User: An arginine stands on a helix of my target, an RNase III domain-containing protein from Aureobasidium, facing an aspartate on a 78-residue minibinder. What surrounds that pair?

Target sequence: MDSFQQQEQRRQQQRTEELIGYRFRSNKYITEALTLCVPGGNYRLAVVGDCKMGSAMVDEWYLGNTPRKNWTTMRENLLGNINLTRVTRATGLAACVMSEGLPCSDKQAATFLEAVIGAVYVDSGYDMERVKSAMKTLGILQVVVFSPLRPD

Starting binder: MSPEERRRVVERAIRLMEREARRAARRLRREGRAEEIDREINRVYQRHLRRAAALGGVTLEGQVRMVQAFQRLIDEFS

Folding the sequences together gives this model.
Amino acid sequence: MDSFQQQEQRRQQQRTEELIGYRFRSNKYITEALTLCVPGGNYRLAVVGDCKMGSAMVDEWYLGNTPRKNWTTMRENLLGNINLTRVTRATGLAACVMSEGLPCSDKQAATFLEAVIGAVYVDSGYDMERVKSAMKTLGILQVVVFSPLRPD
Amino acid sequence: MSPEERRRVVERAIRLMEREARRAARRLRREGRAEEIDREINRVYQRHLRRAAALGGVTLEGQVRMVQAFQRLIDEFS
Repeated sequence: MDSFQQQEQRRQQQRTEELIGYRFRSNKYITEALTLCVPGGNYRLAVVGDCKMGSAMVDEWYLGNTPRKNWTTMRENLLGNINLTRVTRATGLAACVMSEGLPCSDKQAATFLEAVIGAVYVDSGYDMERVKSAMKTLGILQVVVFSPLRPD
Repeated sequence: MSPEERRRVVERAIRLMEREARRAARRLRREGRAEEIDREINRVYQRHLRRAAALGGVTLEGQVRMVQAFQRLIDEFS
């Protein structure tokens, strides 16, 4: 990786950190998350991110005592590719990455957000509070992080 | 806060968000700044989500409803 590419990657990381409210302890996982359009790039971190965002959401769903099909619908609305793409683009996070000098695709945008959350989880030492905080900063899920159980 | 009161907080937040976001998006379009519309809609969405949450009104169902309103606003100006 030449000097120009290293500088650009540092800028991308700094922009990402500002938008999600988390500073990476190492550049290892954020570098992987920023790796688009190659076999084995950021897809494994995206799997981690998808699962951990689901984990952040499921506790509140369980306490709400609604049927399983409500979980499926709610998860699709909050964590499905349509919403994740719109969040990634509207927050400016999608602008942190380019695909061959062009803006990333909708699928790449959603995958990138998932990979960034996965990177937060692993870099933080598997800390769900950092995942929840990043989701709150991005506007994906507010109620789970700061919504105490209600009497009724 | 009762479930009905929480629902009303979210309904009010959605109405205020929609009014404010539409006003801002139309202004940006008139000014030739259409590329800023999505970011501004998101800023309005997050502000009203945080205000509704601070009032204790946001359940998971409420969050879903606010996200759906946010998505409709993005689609309206796309």

Reply: Every structure and outcome here is computed, with no binding measurements behind it. The arginine is target R86, which forms a salt bridge with binder D75 on helix 3. That helix also lies across target N83 and a hydrophobic patch of M57, W61, M74 and L78. Binder helix 2 meets target A90 and the loop from G139 to Q142.

User: What does N42T/L49F on binder helix 2 do?

Reply: Predicted affinity falls sharply. Originally, binder N42 rests against target A90 and binder L49 against target Q142. The candidate has no reliable bound pose, so its new contacts are unknown. Either the branched threonine or the broader phenylalanine could be responsible.

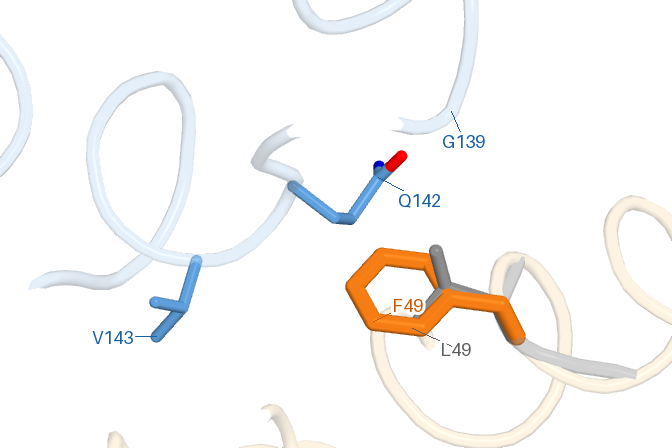
Binder L49F, overlaid on the earlier pose near target G139, Q142 and V143, with the old side chain gray, the new one orange and target residues blue. Throughout, dashed lines are the polar contacts of just the one model drawn; the text follows the consensus of the predictions, so the two can differ.

User: How about A53T/T59F?

Reply: This is a much poorer predicted binder, and its placement is uncertain. Binder A53 on helix 2 originally sits against target Q142, while T59 in the following loop grazes target V143. Both substitutions add bulk near the same stretch of target and may crowd it, though their effects cannot be separated.

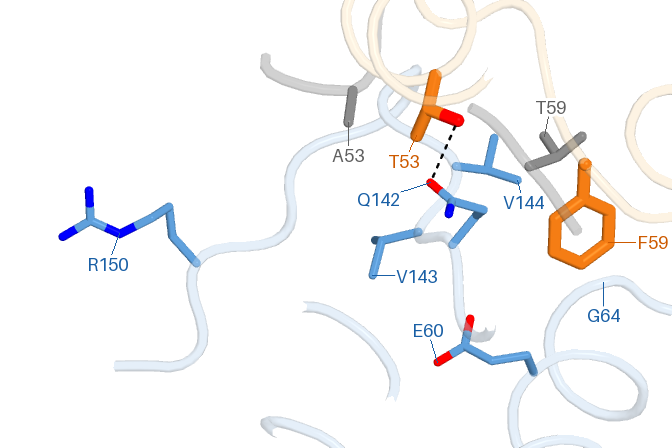
Binder A53T/T59F with target residues including Q142, V143 and V144.

User: And R6K/Q71E, on helices 1 and 3?

Reply: The pair is predicted to be deleterious. In the starting design, binder R6 forms a salt bridge with target D152, and binder Q71 hydrogen-bonds to target N83 while leaning on R86. Lysine keeps a positive charge and glutamate adds a negative one, but no dependable pose shows what either does.

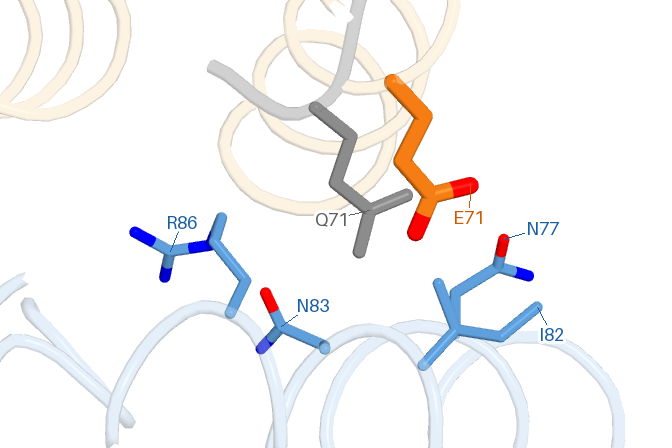
Binder Q71E near target N77, I82, N83 and R86.

User: What happens with V64I on helix 3?

Reply: Predicted affinity falls steeply. Binder V64 nestles among target M74, N77 and L78, whereas the isoleucine candidate cannot be placed with confidence. Isoleucine is only one carbon larger, which suggests that this spot has little spare room.

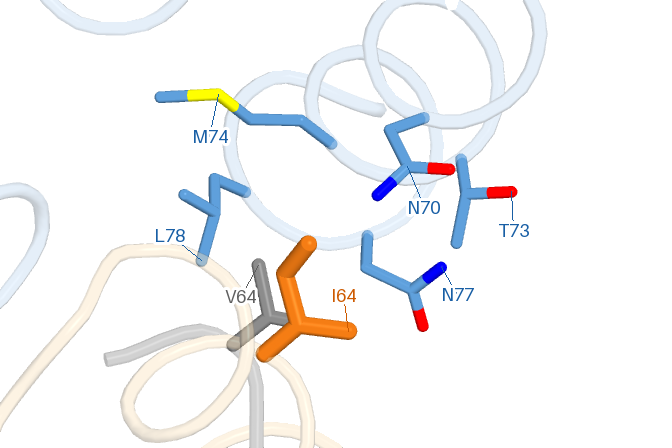
Binder V64I with target residues including M74, N77 and L78.

User: How does R50Y on helix 2 fare?

Reply: It gives a poorer predicted binder, with no settled pose. Binder R50 only brushes target K136, T137 and Q142. Tyrosine exchanges a flexible, charged side chain for a neutral ring, but such light contacts do not explain the loss.

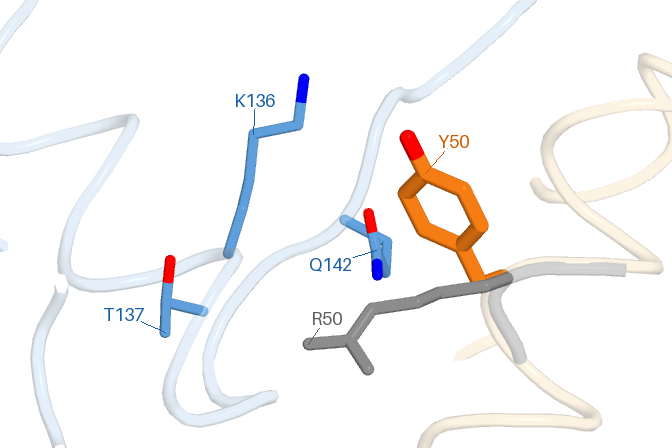
Binder R50Y beside target K136, T137 and Q142.

User: What about Q71E alone?

Reply: It is predicted to be strongly deleterious, so the starting design remains the running best. Binder Q71's contacts with target N83 and R86 give way to an uncertain placement. Glutamate might seem a natural partner for arginine, but it lacks glutamine's side-chain hydrogen-bond donor, which may matter more here. The contacts do not explain why the loss is milder alongside R6K.

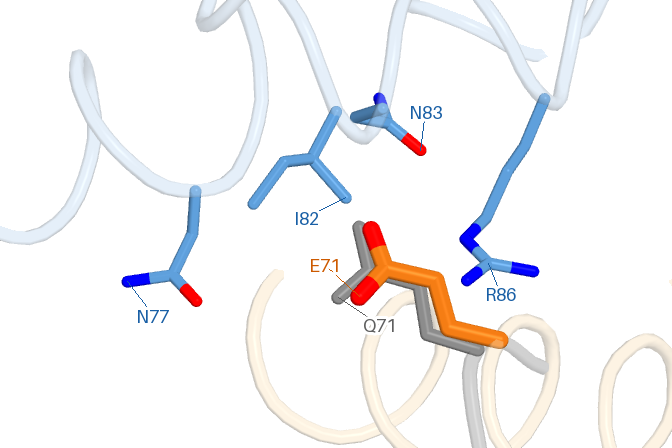
Binder Q71E with target N77, I82, N83 and R86.

User: What comes of V58I/V64Y?

Reply: Predicted affinity falls, and no trustworthy pose emerges. Binder V58, in the loop before helix 3, originally just reaches target V143, while binder V64 fits against target M74, N77 and L78. Tyrosine may suit that space badly, but it is not isolated here. The loss is also smaller than with V64I, so size alone is an incomplete explanation.

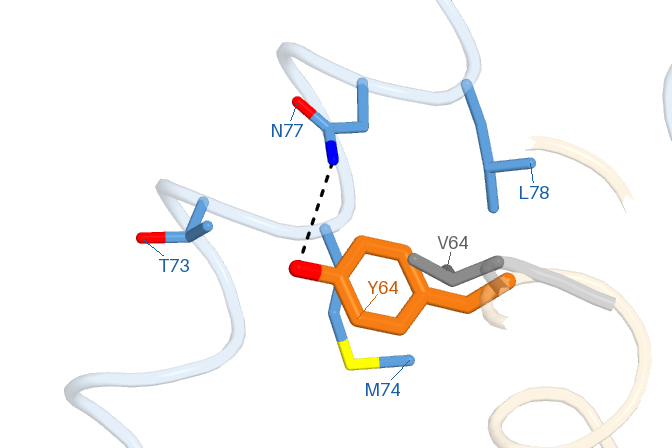
Binder V64Y near target T73, M74, N77 and L78.

User: And V67A/F70R, both on helix 3?

Reply: Predicted affinity rises, making this candidate the running best. Binder F70 only skims target N83, R86 and A90, whereas R70 hydrogen-bonds to N83, although it brings a positive charge near R86. Binder A67 keeps little of valine's packing against target L78.

Elsewhere, binder N42 moves from target A90 to R86, and binder V58 settles against target V143. Binder R6 loses its salt bridge, and binder Y45 its hydrogen bond to the target G139 backbone. The new bond to N83 may outweigh the costs, but neither substitution can take sole credit.

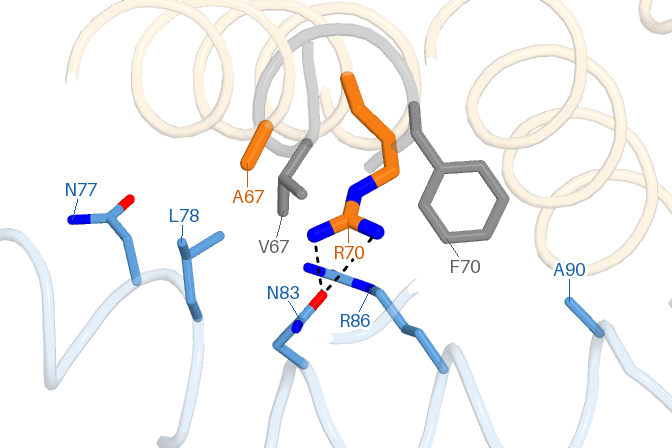
Binder V67A/F70R with target N77, L78, N83, R86 and A90.

User: From there, what does A67V/Q71H do?

Reply: It makes a far better predicted binder, and both substitutions are carried forward with R70. The restored binder V67 presses against target L78 again. Binder Q71 hydrogen-bonds to target R86 in the preceding design; H71 also does so, adds a backbone hydrogen bond with it, and lies against both N83 and R86.

The pose shifts too. Binder N42 returns from target R86 to A90, and binder Y45 and R50 bond to the backbones of target G139 and T137, respectively. Binder R70's charge no longer sits close to target R86, and binder L60 loses contact with target E60. The gain could reflect the restored hydrophobic packing, the polar histidine ring, or both.

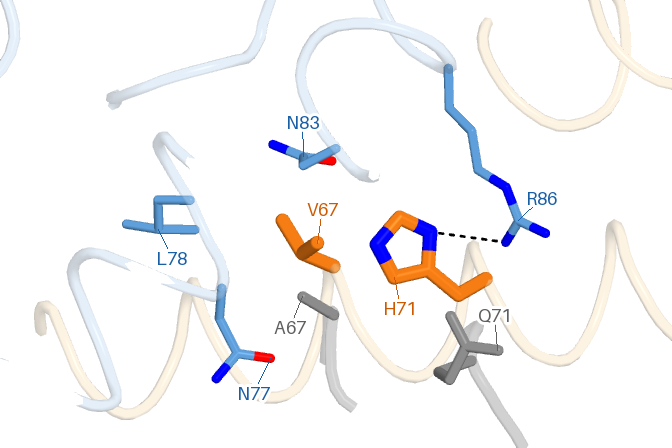
Binder A67V/Q71H among target N77, L78, N83 and R86.

User: What is the effect of Q63D on helix 3?

Reply: There is a large fall in predicted affinity. Binder Q63 hydrogen-bonds to the backbone of target G139, I140 and Q142 and rests on L141, while the aspartate candidate has no convincing pose. Aspartate is shorter and its charged side chain cannot donate hydrogen bonds, so it probably cannot grip the loop as the amide does.

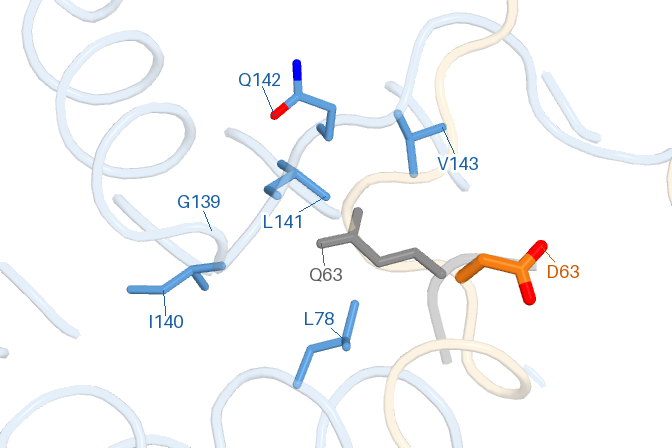
Binder Q63D, overlaid on the earlier pose, with target L78 and G139 through V143.

User: How about D38S on helix 2?

Reply: It is predicted to be neutral and is not kept. Aspartate and serine alike only graze target A90, suggesting that the charge at this peripheral position contributes little.

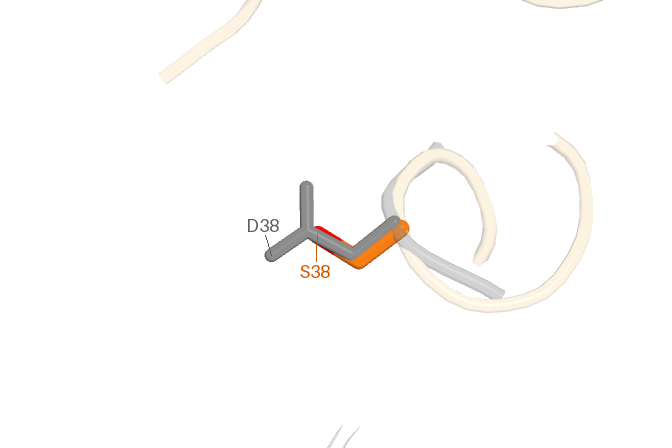
Binder D38S, with no target residue near enough to be drawn.

User: And N42E/Q63R?

Reply: The candidate is a much poorer predicted binder. In the running best, binder N42 touches target A90 and binder Q63 holds the target loop's backbone; after the change, the placement is unresolved. Arginine may be too long for that loop, and it cannot accept hydrogen bonds. Together with Q63D, that fits a need for glutamine, though N42E may contribute.

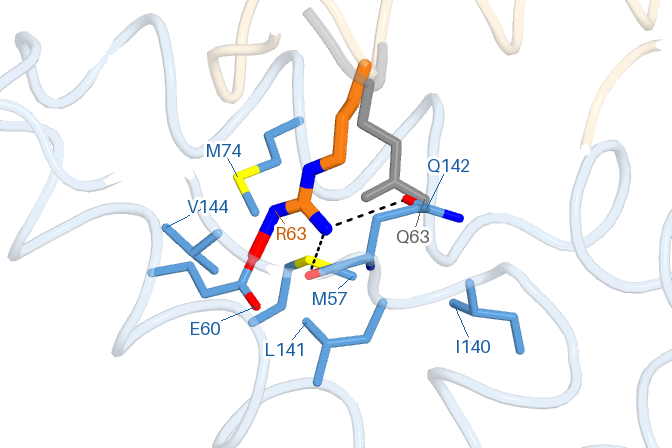
Binder Q63R with target residues including M57, I140, L141 and Q142.

User: What does R39L on helix 2 change?

Reply: Predicted affinity stays about level, so the running best keeps R39. That arginine lightly touches target A90 and G92, while leucine sits more closely against A90 and T91. Binder R50, however, loses its bond to the target T137 backbone, which may offset the added packing.

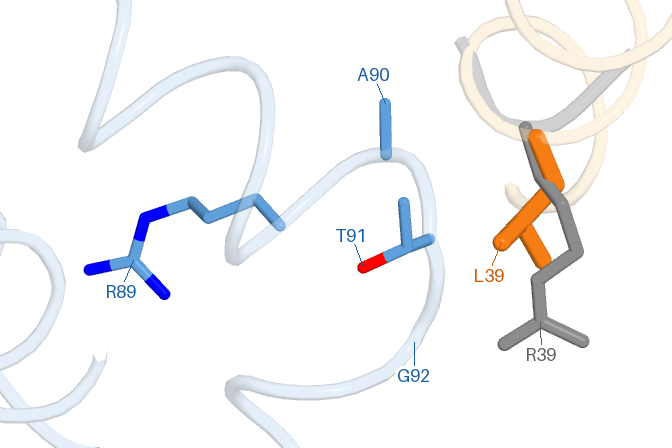
Binder R39L beside target R89, A90, T91 and G92.

User: How does T59W/H71T turn out?

Reply: The combination is predicted to be highly deleterious. Binder T59 brushes target V143, but tryptophan finds no consistent partner. Binder T71 only skims target R86, giving up histidine's packing and hydrogen bonds. The bonds from binder R50 to target T137 and from binder Q63 to target G139 also disappear. Losing histidine is a plausible cause, although T59W cannot be excluded.

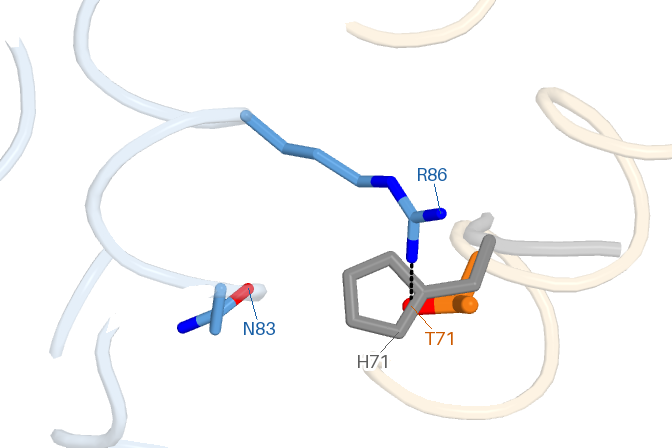
Binder H71T near target N83 and R86.

User: What about L60K, at the start of helix 3?

Reply: Predicted affinity falls a long way. Binder L60 lies against target M57, W61, M74 and V143, and with lysine there is no reliable pose. Those neighbours are hydrophobic, so a charge placed among them would probably shed water without adequate compensation.

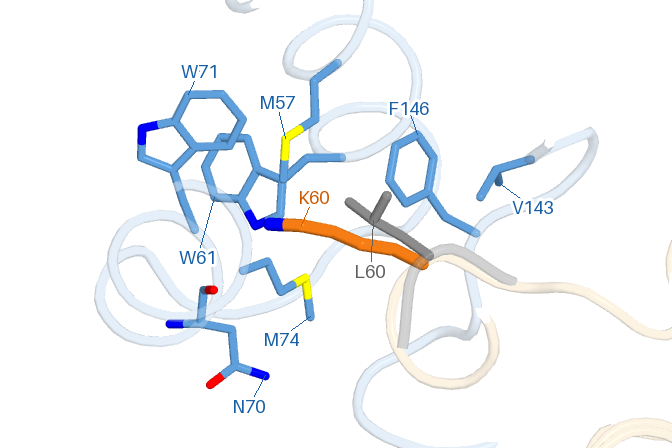
Binder L60K, overlaid on the earlier pose, with target residues including M57, W61, M74 and V143.

User: And I74F, farther along that helix?

Reply: This substitution is predicted to be beneficial and joins the running best. Binder I74 rests on target R86, while F74 covers both R86 and A90. Binder H71 also gains a hydrogen bond to target N83. The flat ring probably spans the arginine and the nearby alanine more fully than isoleucine can.

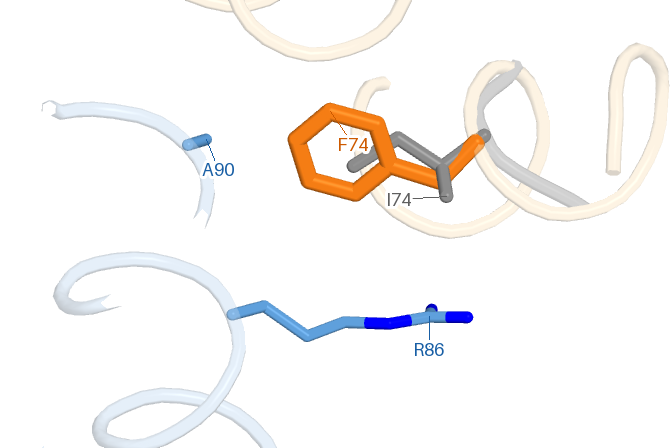
Binder I74F with target R86 and A90.

User: Which design is best overall?

Reply: The one carrying F70R/Q71H/I74F, with valine restored at position 67. It is a far better predicted binder than the start, and its interface is modelled with confidence.

Final binder: MSPEERRRVVERAIRLMEREARRAARRLRREGRAEEIDREINRVYQRHLRRAAALGGVTLEGQVRMVQARHRLFDEFS

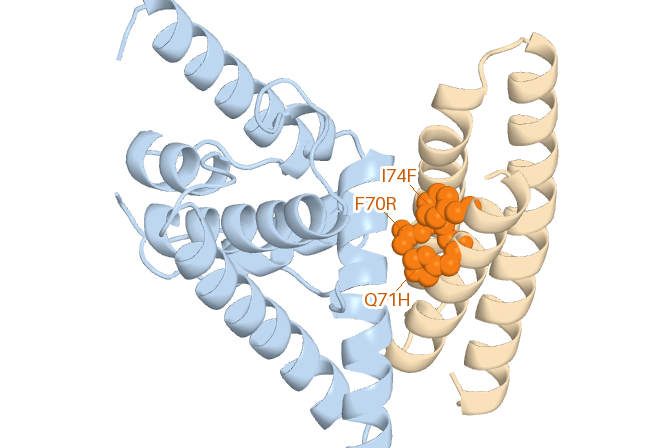
The whole final complex, with the target pale blue, the binder pale orange and side chains that differ from the start as orange spheres.

User: So what does this target want from a binder?

Reply: The predictions favor an interface carried by binder helix 3. At one end, they favor aliphatic side chains of closely matched size: binder L60 against target M57, W61 and M74, with binder V64 and V67 against target L78. Binder Q63 supplies an amide for the target loop's backbone, supported by Y45 from helix 2.

At the other end, they favor hydrogen-bonding side chains and rings: binder R70 and H71 bond to target N83, and binder H71 and F74 lie against target R86. Binder D75's salt bridge to R86 and binder Q68's bond to target N77 persist, though no candidate tests them.

The predictions argue against lysine at binder position 60, aspartate at 63, glutamate at 71 and enlarging V64. Aromatics at 59 and threonine at 71 are suspect, but appear only in paired substitutions. At the rim, D38S and R39L make little predicted difference.